Antibody variants against a MarR-type helix-turn-helix protein

The target was an HTH marR-type domain-containing protein from Alphaproteobacteria, possibly one domain of it. Its site was a largely helical surface with adjoining loops, where charged residues bordered a hydrophobic patch.

Target sequence: MSTYPDAPGHRNVETSIAAANDIAPKLGRLQRMAEGAIRDAGAHGLTADELAARLDMDRWSIQPRTSELRRKGLIRDSGQRRPNSTGKLAIVWIAA

Starting antibody Fv: VH: QVQLVQSGAEVKKPGASVKVSCKASGYTFHGFRMNWMRQAPGQGLEWMGWINLVLEITTYADKFQGRVTFTLDTSISTAYMELSRLRSDDTAVYYCARKVYRGIRVLSFKWGQGTLVTVSS VL: DVVMTQSPLSLPVTLGQPASISCRSSQSLLDNGGNSNLHWYLQKPGQSPQLLIYLASNRAWGVPDRFSGSGSGTDFTLKISRVEAEDVGVYYCMQDLQGLWTFGQGTKLEIK

Predicted structure:
């Protein structure tokens, strides 16, 4: 069964499909969902991994949204750090 | 909070197709994969795959690849599962479900009420 | 492909006695954040499955404290300290480590 519409054995499926498909038409909605989730987390904030888990999406589909939202001034670095999925300390994002 | 309401029971003949709907109500910024499962009478739960509610990309379990299609109508907040070339062993209750967070750290899984599809001659 | 194996598949229990259900995964369910992505459900007759335990050991909202989950990685246990009549149904473990769901075969709990 090697002929699935998605690649066989997909891990990070949203990320793979996003790279093969242009997600620009959906970018505004994705940003609003990501911003909403960060705002909903309040002062606790979210790392990119925590945000992706909360949205039930692959991290790579979500990671660029944090840079975009920061650039727009909609989220900011809380100054807090928490371990990410690789064990390294990651920025904890909060609403600006 | 999210509620999932599915379409009513269906009776189909072998070789036909069935399309089950799952309408989401309530507002959330979480849980953007809609999962589909089925359960044959007296049998266990079987995962069929998911559709991403934002990106609209899909993943299908190997067993159903080529026979199942997941779609969305975002204007009415409704996901669909269509299963084609039905066989009698496709008789099952079909469920939609979402993994969502509540608050900071509490997971929840929201399931539809199920849709019985009976395939018989 | 992750395979989830439950035992026993049938579990007759006397009211008031403890019960224990095992779930084994063919692959580790531990993520890099230290969470085991293993969940327990109860399905009562005619109902949708309802969550009991998430991430191996956390009770879902409203679940009585007589239910507990333990284990990490590949071996997990659901325990009921004192079985009550409303606990009858089929128990499933389920994994979702990489967003693909796999259920165990189910354990039917019955009152003797």
């Amino acid at each position: 069964m090697s002929t699935y519409p998605d690649a066989p054995g997909h891990r990070n499926v949203e990320t793979s499909i996003a790279a093969a498909n242009d997600i620009a038409p959906k970018l505004g909605r994705l940003q609003r969902m990501a911003e909403g989730a960060i705002r909903d987390a309040g002062a606790h904030g979210l790392t990119a991994d925590e945000l992706a888990a909360r949205l039930d999406m692959d991290r790579w589909s979500i990671q660029p949204r944090t840079s975009e939202l920061r650039r727009k001034g909609l989220i900011r670095d809380s100054g807090q750090r928490r371990p990410n999925s690789t064990g390294k300390l990651a920025i904890v994002w909060i609403a600006a | 909070q999210v509620q999932l309401v599915q379409s009513g029971a269906e009776v189909k003949k072998p070789g036909a197709s069935v399309k089950v709907s799952c309408k989401a109500s309530g507002y959330t910024f979480h849980g953007f994969r809609m999962n589909w499962m089925r359960q044959a009478p007296g049998q266990g739960l079987e995962w069929m795959g998911w559709i991403n509610l934002v990106l609209e990309i899909t993943t299908y379990a190997d067993k159903f690849q080529g026979r199942v299609t997941f779609t969305l109508d975002t204007s009415i907040s409704t996901a669909y599962m269509e299963l084609s070339r039905l066989r009698s062993d496709d008789t099952a209750v079909y469920y939609c479900a979402r993994k969502v967070y509540r608050g900071i750290r509490v997971l929840s899984f929201k399931w539809g009420q199920g849709t019985l599809v009976t395939v018989s001659s | 492909d992750v395979v989830m194996t439950q035992s026993p598949l049938s579990l007759p229990v006397t009211l008031g006695q403890p019960a224990s259900i095992s779930c084994r995964s063919s692959q580790s369910l531990l993520d890099n954040g230290g969470n085991s992505n293993l969940h327990w459900y109860l399905q009562k007759p005619g109902q949708s499955p309802q969550l009991l335990i998430y991430l191996a050991s956390n009770r879902a909202w409203g679940v009585p404290d007589r239910f507990s989950g333990s284990g990490s990685g590949t071996d997990f246990t659901l325990k009921i300290s004192r079985v009550e009549a409303e606990d009858v149904g089929v128990y499933y473990c389920m994994q979702d480590l990489q967003g693909l769901w796999t259920f165990g075969q189910g354990t039917k709990l019955e009152i003797k």

The structures and the effect of every edit were inferred from computational predictions, not measured. Numbering is sequential along each chain, not by an antibody scheme. Each variant was made from and compared with the reference, the best design up to that point.

In the first variant, heavy-chain Asn52 to Lys was predicted to be very harmful. This CDR-H2 asparagine had hydrogen-bonded to target Glu14. Lysine could in principle pair with that carboxylate, but the variant had no reliable binding pose, perhaps because the longer side chain did not fit.

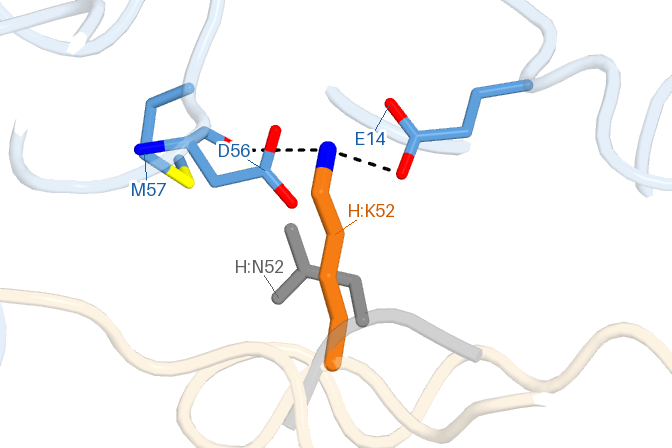
Heavy-chain Asn52 (gray) to Lys (orange), with target Glu14, Asp56 and Met57 in blue. Each close-up shows one of several predicted models, with close polar atoms joined by dashes; a bond that most other predictions lack is treated as absent in the text.

With heavy-chain Asn52 to Leu, predicted affinity fell steeply. Leucine is closer to asparagine in size but cannot hydrogen-bond to target Glu14, and the pose was again uncertain. The position seemed to need both compactness and polarity.

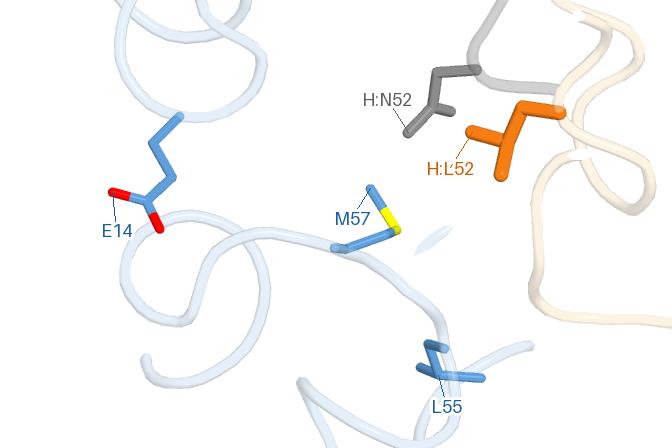
Heavy-chain Asn52 to Leu, with target Glu14, Leu55 and Met57.

The heavy-chain Val54 to Tyr variant was predicted to bind far more weakly. The CDR-H2 valine had rested against target Leu30. No dependable complex emerged with tyrosine, suggesting too little room for a ring beside that helix.

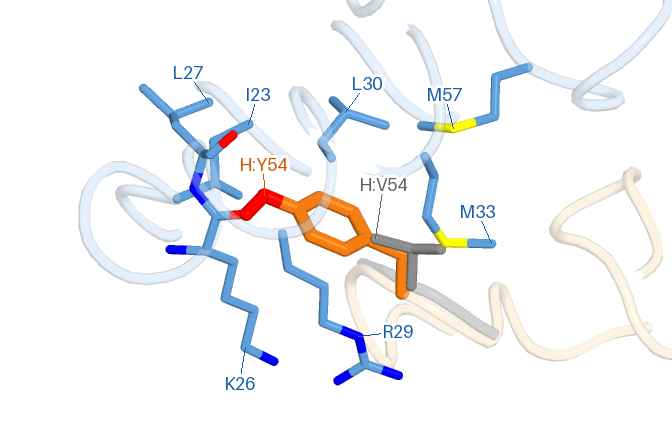
Heavy-chain Val54 to Tyr, near target Lys26, Arg29 and Leu30.

Heavy-chain Tyr101 to Asp, in CDR-H3, made predicted affinity fall sharply. The ring had lain against target Ala53 and Arg54, and without it the antibody could not be placed reliably. A charge complementary to arginine apparently could not replace that broad surface.

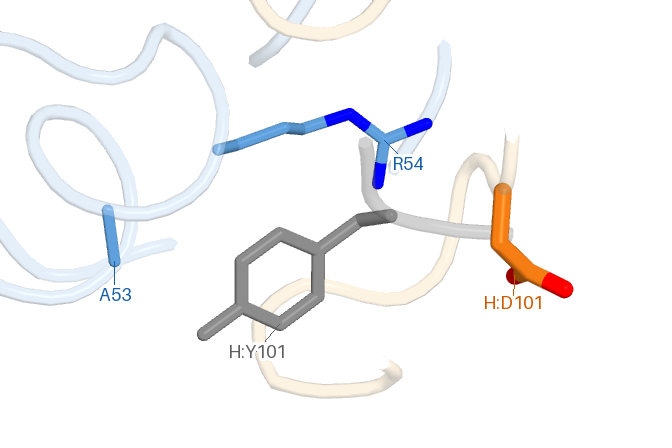
Heavy-chain Tyr101 to Asp, with target Ala53 and Arg54.

In CDR-H1, heavy-chain Gly31 to Val was predicted to be severely harmful. Glycine had made a main-chain hydrogen bond with the backbone of target Arg54. Valine left the pose unresolved, possibly because its branched side chain prevented so close an approach.

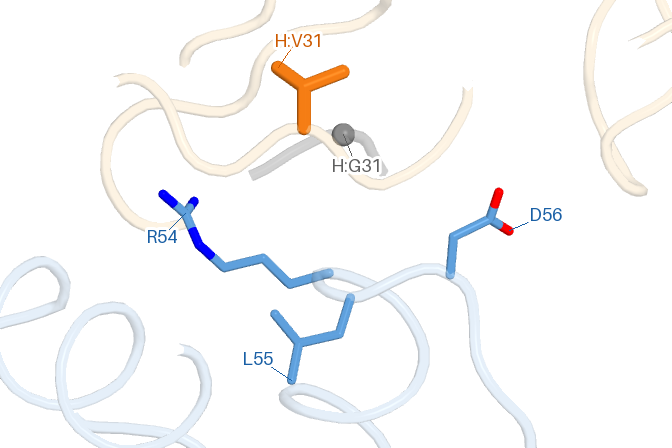
Heavy-chain Gly31 to Val, with target Arg54, Leu55 and Asp56.

When heavy-chain Asn52 to Tyr was combined with heavy-chain Lys99 to Arg, predicted affinity fell greatly. Asn52 had bonded to target Glu14, and Lys99 had touched target Asp56, but the variant's contacts could not be established. The earlier edits at position 52 made tyrosine a plausible cause, although arginine was not tested alone.

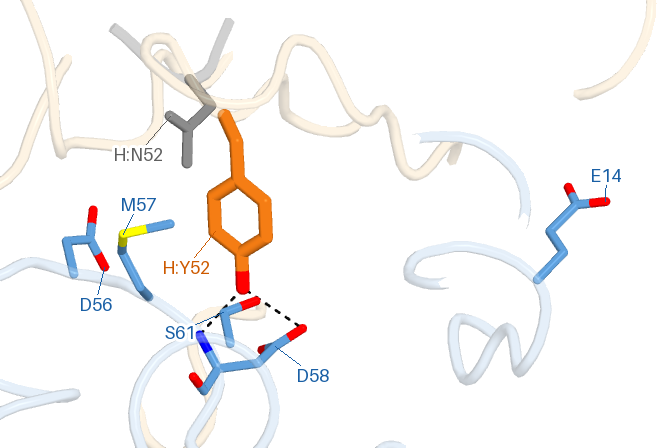
Heavy-chain Asn52 to Tyr, near target Glu14, Asp56 and Asp58.

Heavy-chain Phe32 to Met together with light-chain Leu100 to Arg was predicted to be helpful, and both entered the reference. Like phenylalanine, methionine nestled against target Met33, Leu55 and Met57 and shared a backbone hydrogen bond with Leu55. Neither residue at light-chain position 100, in CDR-L3, consistently reached the target. Flexible methionine may have suited the hydrophobic patch, but the unchanged contacts did not explain the gain, and neither edit could be credited alone.

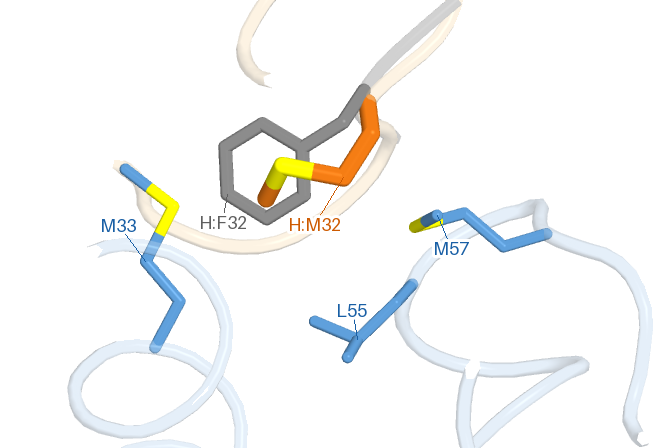
Heavy-chain Phe32 to Met, with target Met33, Leu55 and Met57.

With heavy-chain Met32 to Trp, the antibody was predicted to bind much more weakly. No credible pose remained, suggesting that the patch formed by target Met33, Leu55 and Met57 accommodated methionine or phenylalanine but not the larger indole.

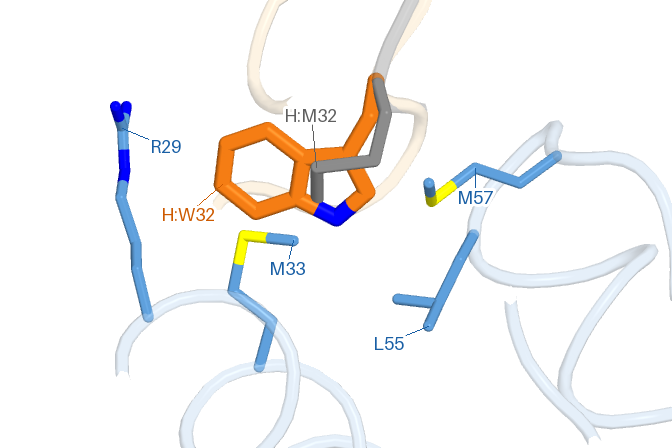
Heavy-chain Met32 to Trp, near target Met33, Leu55 and Met57.

Heavy-chain Gly31 to Glu was predicted to be highly harmful. In this reference, glycine only grazed target Arg54, Leu55 and Asp56, yet glutamate, like valine, left the complex ill-defined. Both results pointed to a need for glycine's small size or backbone freedom.

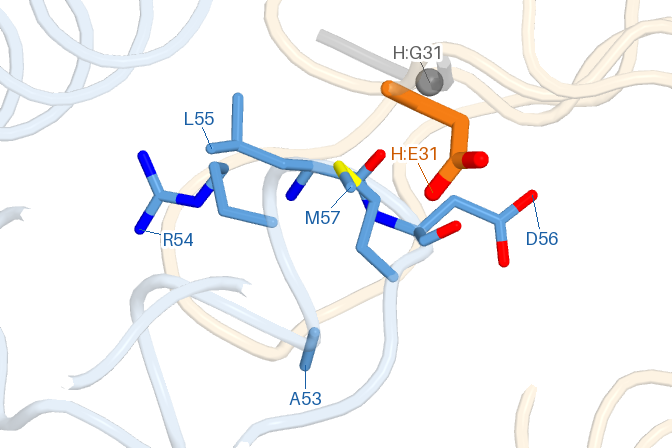
Heavy-chain Gly31 to Glu, overlaid on the reference pose near target Arg54, Leu55 and Asp56.

After light-chain Gly33 to Asn, predicted affinity rose, and the variant became the reference. This CDR-L1 glycine had lacked a lasting contact, whereas asparagine hydrogen-bonded to the backbone of target Asp49 and lay against Asp49 and Glu50. Light-chain Asp31 and Asn32 gained backbone hydrogen bonds to target Ser85, and Asn32 shifted its packing from Ser85 to Asp49. The added amide probably helped anchor the whole loop.

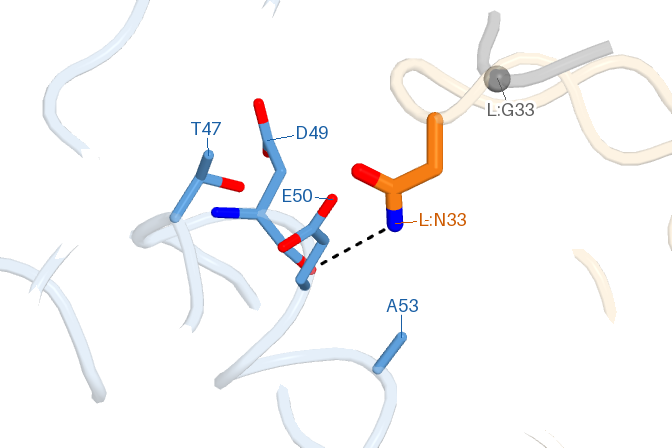
Light-chain Gly33 to Asn, near target Thr47, Asp49 and Glu50.

The heavy-chain His30 to Ser variant was predicted to bind more tightly and was carried forward. Histidine had contacted target Ala37, Arg54 and Leu55 and hydrogen-bonded to Asp40, while serine retained only Arg54. These losses did not explain the improvement, though a smaller residue may have eased crowding in CDR-H1.

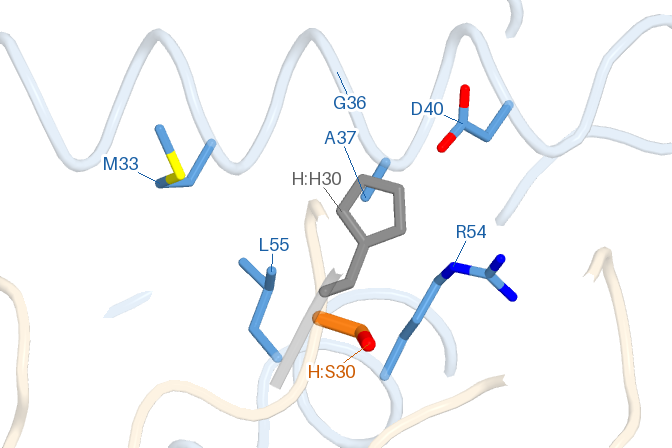
Heavy-chain His30 to Ser, near target Ala37, Asp40 and Arg54.

Heavy-chain Arg105 to Ser was predicted to be harmless but offered no gain and was not kept. Arginine had merely brushed target His44, and serine brushed Arg54, suggesting a peripheral CDR-H3 position. Heavy-chain Ser30 exchanged its packing against target Arg54 for a hydrogen bond to that residue's backbone.

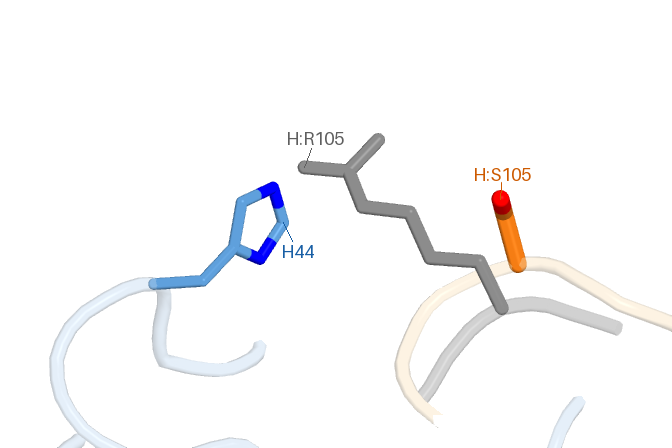
Heavy-chain Arg105 to Ser, with target His44.

With heavy-chain Gly103 to Asp, predicted affinity fell. Glycine's backbone had hydrogen-bonded to target Arg54, which aspartate scarcely reached. Heavy-chain Ser30 also lost its packing against Arg54, and Gly31 its hydrogen bond. Heavy-chain Phe29 traded target Met33 for Asp40, and heavy-chain Leu55 picked up target Ile17. The edit appeared to disturb how the neighbouring loops were seated.

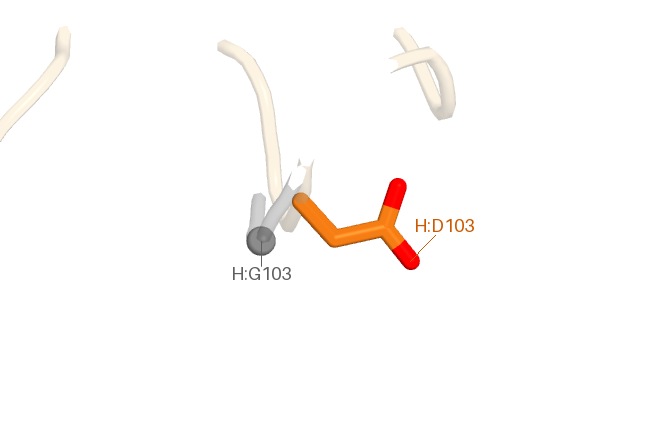
Heavy-chain Gly103 to Asp, with no target residue near enough to show.

Heavy-chain Ile104 to Tyr left predicted affinity about level, so the reference stood. Isoleucine had touched target Ala41 and bonded through its backbone to Arg54, whereas tyrosine leaned on His44. That contact, with heavy-chain Ser30 switching from packing to a hydrogen bond with the Arg54 backbone, may have offset the losses.

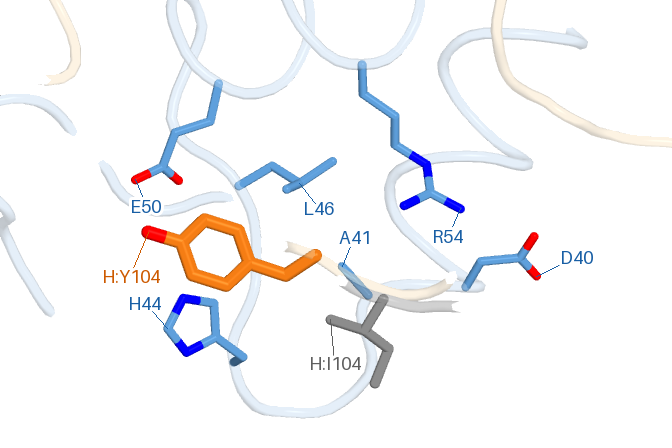
Heavy-chain Ile104 to Tyr, near target Ala41, His44 and Arg54.

Heavy-chain Ile104 to Glu was predicted to be neither helpful nor harmful, and isoleucine stayed. Glutamate met target His44 instead of Ala41 and preserved the backbone bond to Arg54. Tolerance of aliphatic, aromatic and acidic residues suggested a partly exposed position.

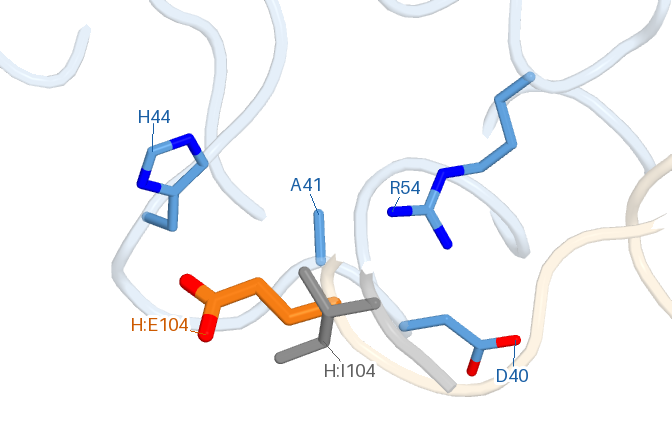
Heavy-chain Ile104 to Glu, near target Ala41, His44 and Arg54.

A variant pairing heavy-chain Gly103 to Asp with light-chain Asn32 to Gly was predicted to bind more weakly. Heavy-chain positions 103 and 104 lost their backbone bonds to target Arg54, and Ser30 lost its packing there. Light-chain Asn32 had touched target Asp49 and bonded to Ser85, while glycine only skimmed Asn84 and Ser85. Because the aspartate was already unfavorable alone, the light-chain edit's share was unclear.

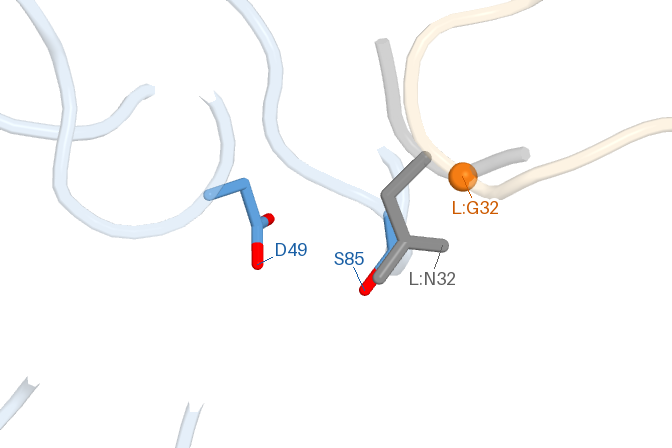
Light-chain Asn32 to Gly, with target Asp49 and Ser85.

For heavy-chain Thr59 to Ser, predicted affinity hardly moved, and the edit was not retained. Neither residue at this CDR-H2 position steadily engaged the target, although heavy-chain Ser30 gained a hydrogen bond to the backbone of target Arg54.

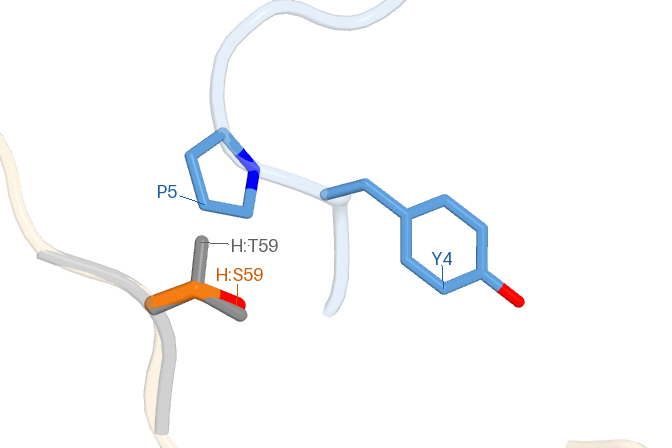
Heavy-chain Thr59 to Ser, with target Tyr4 and Pro5.

Heavy-chain Arg33 to Asn was predicted to be harmful. Asparagine still lay against target Asp56 and hydrogen-bonded to its backbone, but arginine's salt bridge to that residue was gone, implying that the positive charge mattered.

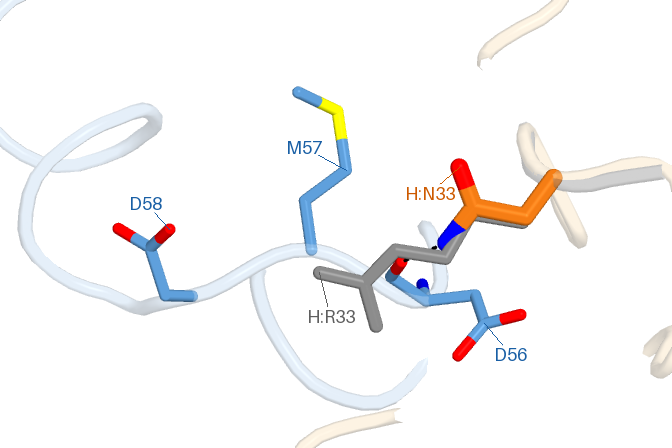
Heavy-chain Arg33 to Asn, with target Asp56, Met57 and Asp58.

The best design overall carried heavy-chain His30 to Ser and Phe32 to Met, with light-chain Gly33 to Asn and Leu100 to Arg. It was predicted to bind far more tightly than the starting antibody, through a confidently modelled interface.

Final antibody Fv: VH: QVQLVQSGAEVKKPGASVKVSCKASGYTFSGMRMNWMRQAPGQGLEWMGWINLVLEITTYADKFQGRVTFTLDTSISTAYMELSRLRSDDTAVYYCARKVYRGIRVLSFKWGQGTLVTVSS VL: DVVMTQSPLSLPVTLGQPASISCRSSQSLLDNNGNSNLHWYLQKPGQSPQLLIYLASNRAWGVPDRFSGSGSGTDFTLKISRVEAEDVGVYYCMQDLQGRWTFGQGTKLEIK

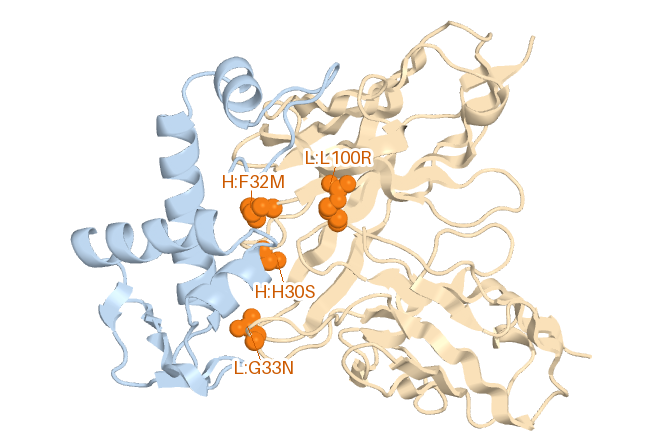
The final complex, with the target pale blue, the antibody pale orange and side chains differing from the start as orange spheres.

The predictions favored an interface centred on CDR-H1, with hydrophobic heavy-chain Phe29 and Met32 around target Met33, small residues at heavy-chain positions 30 and 31, and a positive heavy-chain Arg33 facing target Asp56. Target Arg54 was best met by the aromatic heavy-chain Tyr101 and by backbone bonds, notably from heavy-chain Gly31 and Gly103. A compact heavy-chain Val54 suited target Leu30, while polar light-chain residues 31 to 33 extended the interface to target Asp49, Glu50 and Ser85. Asparagine was preferred at heavy-chain position 52, although its bond to target Glu14 was not among the final contacts.

Heavy-chain positions 59, 104 and 105 tolerated the edits tried. Elsewhere in that chain, the predictions argued against replacing Gly31 or Gly103, introducing tryptophan at 32 or tyrosine at 54, and giving up the charge at 33 or the ring at 101. Acidic residues placed near target Arg54 brought no predicted benefit.